A tryptophan, set among aliphatic and charged side chains on a surface of β-strands, marked the binding site on this PRC-barrel domain containing protein from Streptomyces. A 93-residue minibinder faced it with four strands of its own. Every structure and outcome described here was a computational prediction, not a laboratory measurement.

Target sequence: METWEGTGAVTTGITLRWGRHELMGQLVTDPTTGRVGRLDGVLEHVARGAGRVLRVEAHMRPVDGSGVEWTADANALVPMTESS

Starting binder: NIMKEYIKKIAFEVLEKYLDEALSLLEEDDEDEPIEEKIQFKLKGAVVFLHINKFKDDDGENAVALQIYIRLKDVPMLFEFIVTKNGISLKIQ

Predicted complex (target, then binder):
Amino acid sequence: METWEGTGAVTTGITLRWGRHELMGQLVTDPTTGRVGRLDGVLEHVARGAGRVLRVEAHMRPVDGSGVEWTADANALVPMTESS
Amino acid sequence: NIMKEYIKKIAFEVLEKYLDEALSLLEEDDEDEPIEEKIQFKLKGAVVFLHINKFKDDDGENAVALQIYIRLKDVPMLFEFIVTKNGISLKIQ
């Protein structure tokens, strides 16, 4: 295999832009870590030239504000089962 | 907005901190894979997420993007500095 999909797909570079998300500002679960956080922002990673969205990155804040913020896959976020 | 002006000053401090790295990346001929780094830190009370990536622009020239997500309290901003041999451009989103 001579090609690397992830590497080849980003040779033209990536730009970031604000994305929309139905759960913006709400408490959500990041299933890859099992952590619950507030969805503070969503950034689309866009291939320059082609304009294709390669991933959608969520910026997560710990619920009590005492922890370290993290990023997650915005498309994988699960809303809290309990309504606010 | 005074908060947004303060955040903008933080973005320029981040540029200043990483400009030498960006210039070094421009001069490297390793041409292998695009570099994509994510760096998280705090600066002057703000949470900063920095993405550094090297790419070829539309004219085939090397360029380095410093893409900076900064959040102070509940105010987030997104900045992009593009560094080339001809200078630095800024985009605020």
């Amino acid at each position: 295999m001579e090609t690397w999909e992830g590497t080849g797909a980003v040779t033209t570079g990536i730009t970031l832009r604000w994305g929309r998300h139905e759960l913006m500002g709400q408490l959500v679960t990041d299933p890859t870590t099992g952590r619950v956080g507030r969805l503070d922002g969503v950034l689309e990673h866009v291939a320059r030239g082609a304009g294709r969205v390669l991933r959608v990155e969520a910026h997560m804040r710990p619920v009590d504000g005492s922890g370290v913020e993290w990023t997650a896959d915005a498309n994988a976020l699960v809303p809290m089962t309990e309504s606010s | 907005n005074i908060m947004k002006e303060y955040i903008k000053k933080i973005a320029f401090e981040v540029l200043e901190k990483y400009l030498d790295e960006a210039l070094s990346l421009l001069e490297e001929d390793d041409e292998d894979e695009p570099i994509e780094e994510k760096i998280q830190f705090k600066l002057k009370g703000a949470v900063v997420f920095l993405h550094i990536n090297k790419f070829k622009d539309d004219d085939g020239e090397n360029a380095v993007a410093l893409q900076i997500y900064i959040r102070l309290k509940d105010v987030p901003m997104l900045f992009e500095f593009i560094v080339t041999k001809n200078g630095i451009s800024l985009k605020i989103q």

Predicted binding after L78F moved sharply downward from the start. The binder's L78, on strand 4, had nestled against target L16, R17, W18 and L43. The variant could not be placed reliably, which suggested that a rigid ring was too bulky there.

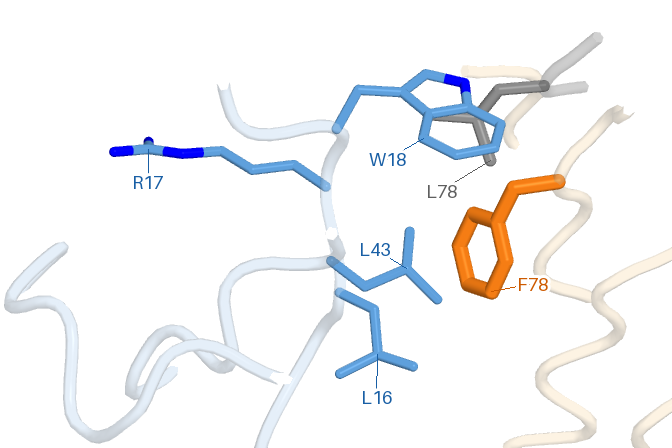
L78F, with the old side chain in gray, the new one in orange and target L16, R17, W18 and L43 in blue. These views use one predicted model apiece and draw its polar contacts as dashes; the description keeps to bonds found in a majority of the models.

The binder was next modified through K56L, and its computed affinity held steady. On strand 2, lysine had grazed target T11 and T12. Leucine rested on T11 and the two backbones formed a hydrogen bond, without evident benefit, so lysine stayed.

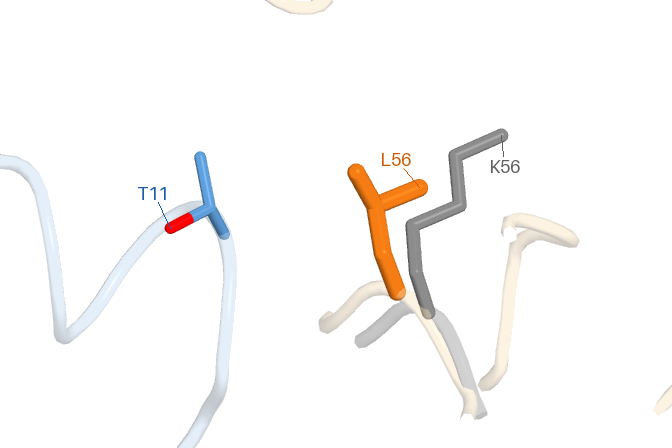
K56L beside target T11.

Modelled affinity following R71I turned out far lower. This strand 3 arginine had formed salt bridges with target D40 and E69, despite the target's positive R61 nearby. Isoleucine could pair with neither acid, a likely reason why no dependable complex emerged.

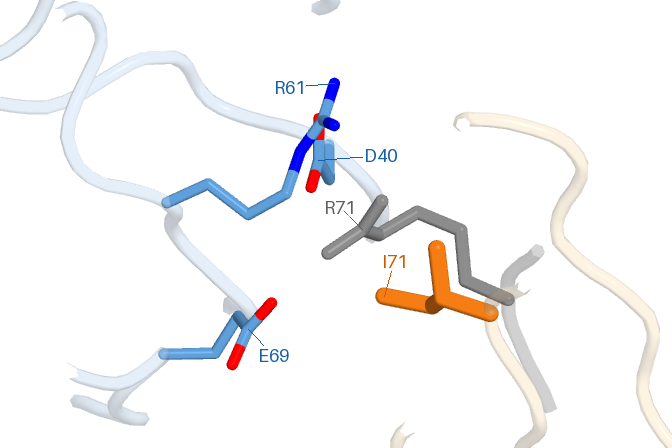
R71I with target D40, R61 and E69.

The E33K/A65G/R71P/L78M variant's predicted affinity decreased greatly. In the binder, K33 and G65 made no lasting contact, and M78 kept leucine's partners. Proline formed a backbone hydrogen bond to target R61 but gave up arginine's salt bridges, and binder D74 lost its own bridge to R61. Lost charge pairing was a plausible cause, though no replacement was isolated.

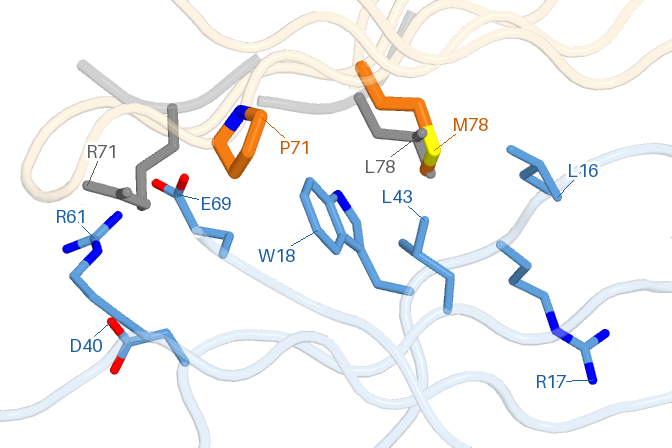
L78M and R71P with target L16, W18, D40, R61 and E69.

Calculations indicated that M77L favored complex formation. Either residue on strand 4 only brushed target W18, and binder H51 lost contact with target L16, so the contacts did not explain the gain. This variant became the working design.

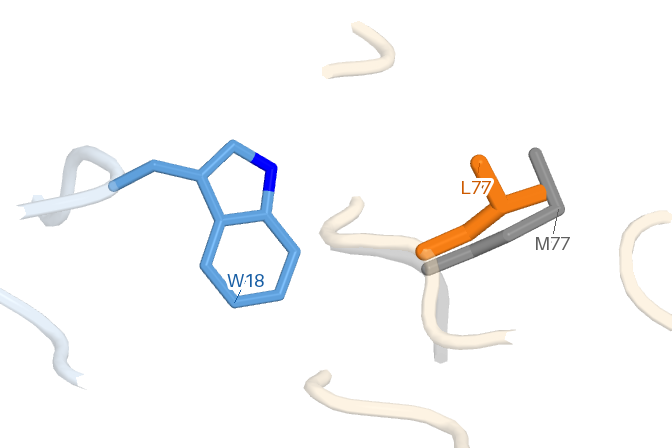
M77L near target W18.

After F49R, predicted binding moved far below that of the working design. The strand 2 phenylalanine had lain across target H59, E69, W70 and T71. Arginine kept T71 and paired with E69, but the salt bridge from binder K38 to target E57 disappeared, as did some packing by binder V47 and Y69. The new ion pair apparently did not repay the disturbance.

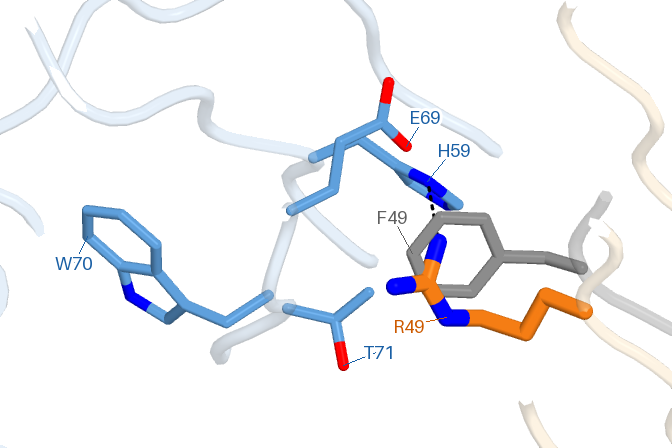
F49R with target H59, E69, W70 and T71.

When K73R was introduced, expected affinity held steady. This loop position traded a backbone hydrogen bond to target R61 for a glancing contact, and binder K38 lost its bridge to target E57. The replacement was not kept.

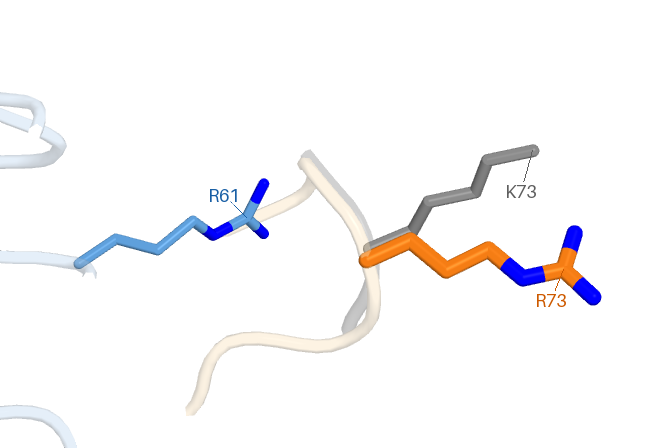
K73R beside target R61.

Computed affinity following E33F was essentially unchanged. The loop glutamate had no persistent partner, and phenylalanine only skimmed target V10, probably burying too little surface to matter.

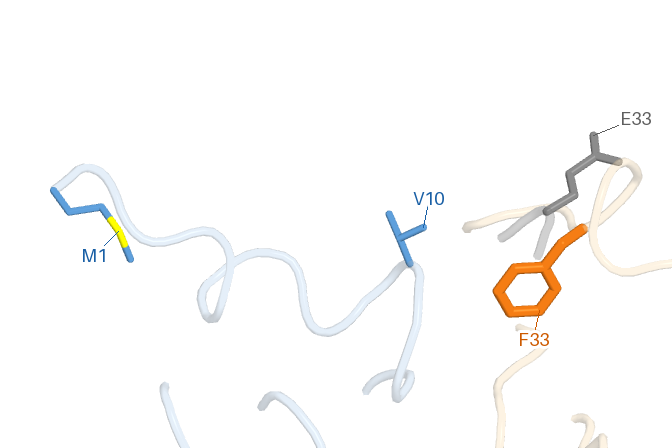
E33F with target M1 and V10.

The E33D variant's predicted affinity was maintained. The shorter acid scarcely reached target T7. The position seemed indifferent to both an aromatic ring and a smaller charged group, and glutamate remained.

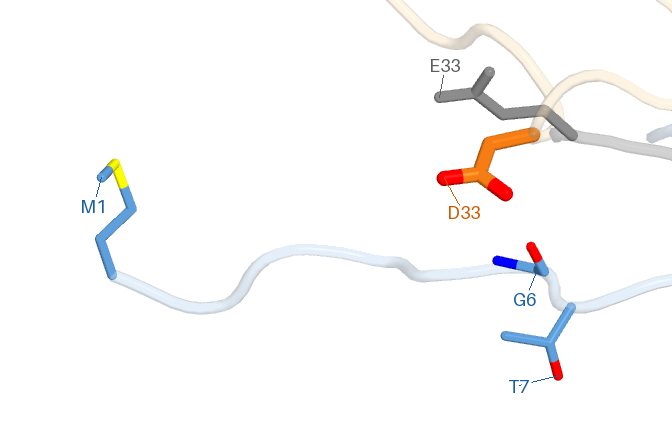
E33D with target M1, G6 and T7.

In the calculations, Q67N favored association. On strand 3, glutamine had hydrogen-bonded to the backbone of target I14. Asparagine, one methylene shorter, bonded instead to the backbone of target L16 while still leaning on that residue, and binder N53 took up I14 through both a hydrogen bond and packing. The shorter amide seemed to let the binder satisfy more of this target strand, and it joined the working design.

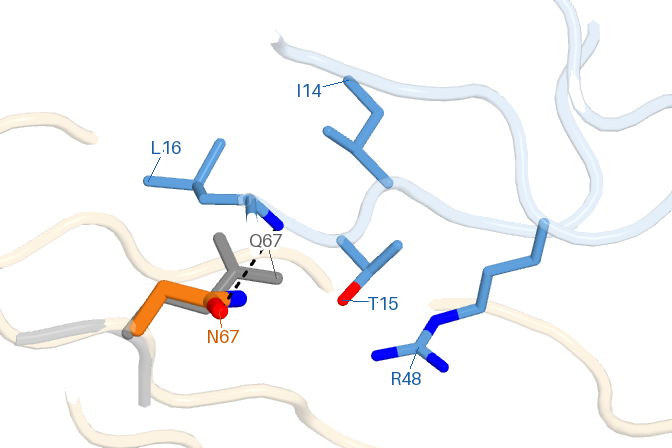
Q67N with target I14, T15, L16 and R48.

With K73R tried on this new background, modelled binding moved neither up nor down. The backbone bond to target R61 again gave way to a faint contact, and binder P34 left target V10. Lysine was retained.

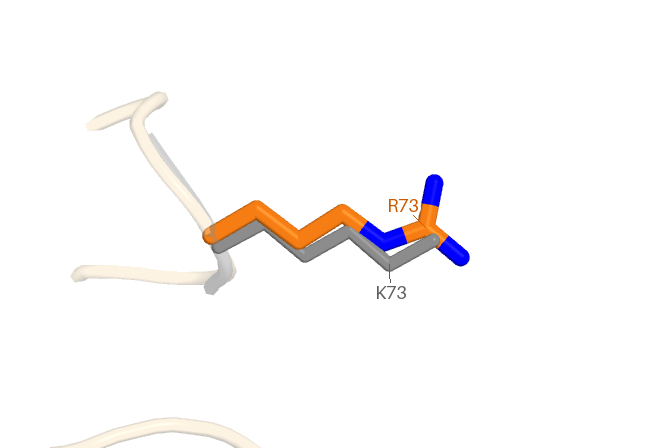
K73R, with no target residue near enough to be drawn.

The working design was modified through I39L, and its predicted affinity fell. Neither isomer on strand 1 engaged the target consistently, yet binder N67 lost its hydrogen bond to target L16. Altered packing within the binder may have been relayed to the interface.

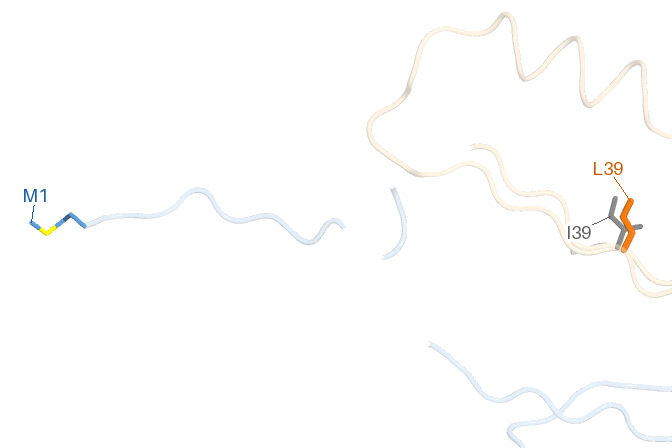
I39L with target M1.

Expected affinity following L78Y turned out much lower. Tyrosine kept target L16 and W18 and hydrogen-bonded to the L16 backbone, but it lost target R17 and L43, and binder N67 lost its bond to that same backbone. As with phenylalanine, an aromatic ring appeared to fit this space poorly.

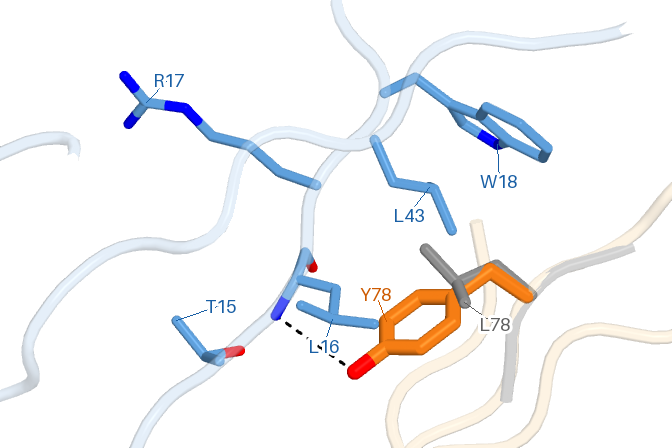
L78Y with target T15, L16, R17, W18 and L43.

The E37R/F49I/N67F/L78Y variant's computed affinity decreased steeply, and no trustworthy binding geometry was found. It removed the binder's N67 amide and included the tyrosine already disfavored alone, but the loss could not be apportioned among the replacements.

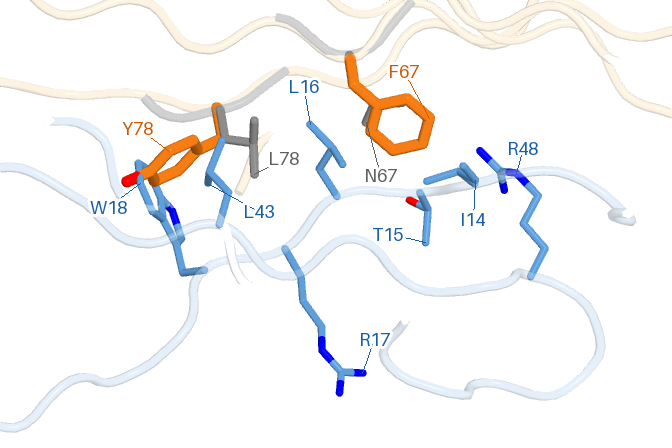
L78Y and N67F, laid onto the earlier design's pose, with target I14, L16, W18, L43 and R48.

Calculations indicated that F49A/L72K/K73R/L77M favored complex formation. Alanine kept only a trace of contact with target H59, where phenylalanine had covered H59, E69 and T71. In the binder, K72 had no stable partner, R73 preserved the backbone bond to target R61, and the restored M77 still only brushed target W18. Binder Q93 gained a backbone hydrogen bond to W18, while binder P34 left target V10. A smaller residue at position 49 may have let the sheet settle differently, but no single replacement could be credited. All four entered the working design.

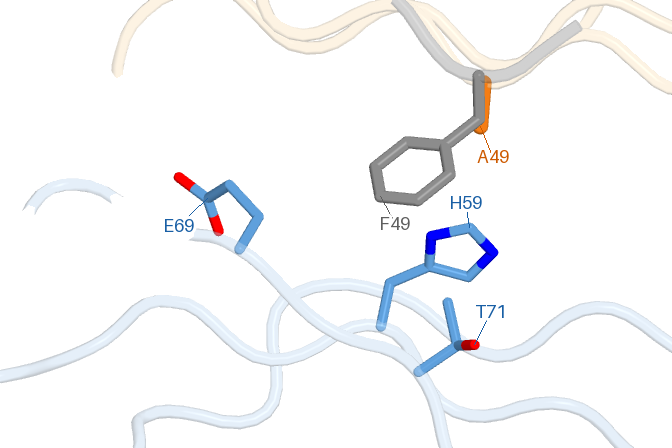
F49A with target H59, E69 and T71.

Predicted binding after Q40K moved downward. The strand 1 glutamine had hydrogen-bonded to the backbone of target E69, whereas lysine only hovered at E69, W70 and T71. A positive charge near an acid was apparently no substitute for a well-placed amide, even with binder P34 back against target V10.

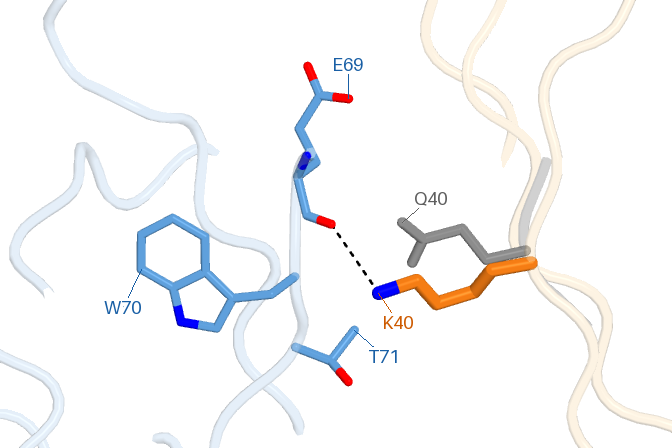
Q40K with target E69, W70 and T71.

When the binder was modified through Y69I, its modelled affinity fell sharply. The strand 3 tyrosine had spanned target W18, L43 and H59, and isoleucine failed to reach H59. Binder Q40, K42 and V47 also lost their holds on target G67 and E69, suggesting that the ring helped seat that whole flank.

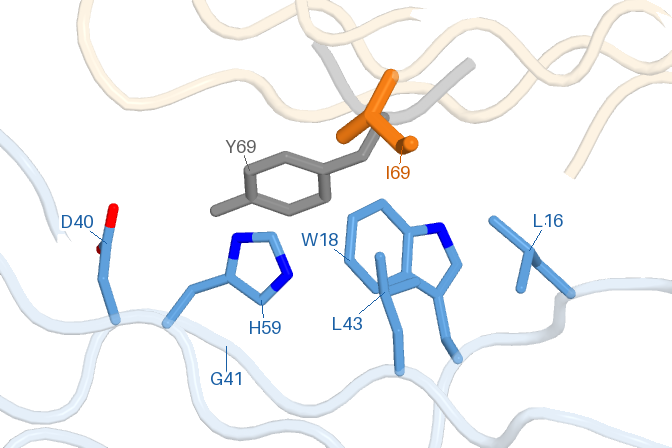
Y69I with target L16, W18, L43 and H59.

Computed affinity following A49E turned out far lower. In place of alanine's slight contact with target H59, a carboxylate now lay close to target E57. Binder Q40 lost its hydrogen bond to target E69, and binder H51 and R71 lost packing against target I14 and D40, respectively. Repulsion probably contributed, though arginine's earlier result suggested that this position suited neither charge.

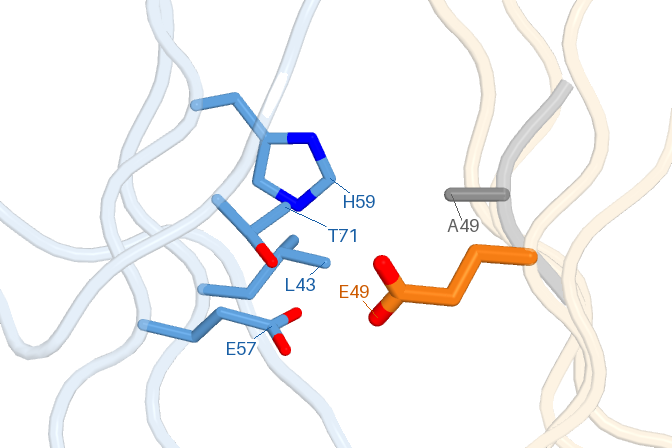
A49E with target L43, E57, H59 and T71.

The best design overall carried F49A/Q67N/L72K/K73R and was predicted to bind far better than the start, with a confidently modelled interface.

Final binder: NIMKEYIKKIAFEVLEKYLDEALSLLEEDDEDEPIEEKIQFKLKGAVVALHINKFKDDDGENAVALNIYIRKRDVPMLFEFIVTKNGISLKIQ

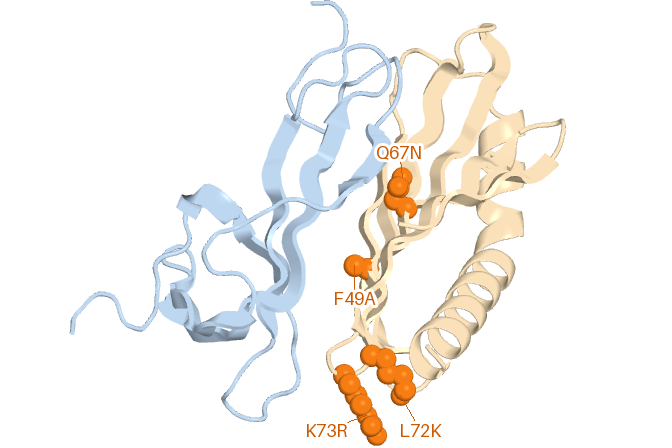
The final complex, with the target in pale blue, the binder in pale orange and the side chains that differ from the start as orange spheres.

The predictions favored a closely fitted hydrophobic center: leucine at binder position 78 against target L16, R17, W18 and L43, and tyrosine at binder position 69 reaching from W18 to target H59. Beside these, they favored arginine at binder position 71, paired with target D40 and E69. Amides suited the target's exposed backbone, with binder N67 addressing L16, binder N53 addressing I14 and binder Q40 addressing E69. Binder position 49 did best uncharged, with alanine favored only as part of a combined change.

Within the binder, the predictions argued against phenylalanine or tyrosine at 78, either charge at 49, a shorter aliphatic residue at 69, loss of the arginine at 71 and lysine at 40. Even leucine at 39, with no target contact of its own, was disfavored, whereas the single replacements at 33, 56 and 73 made little difference.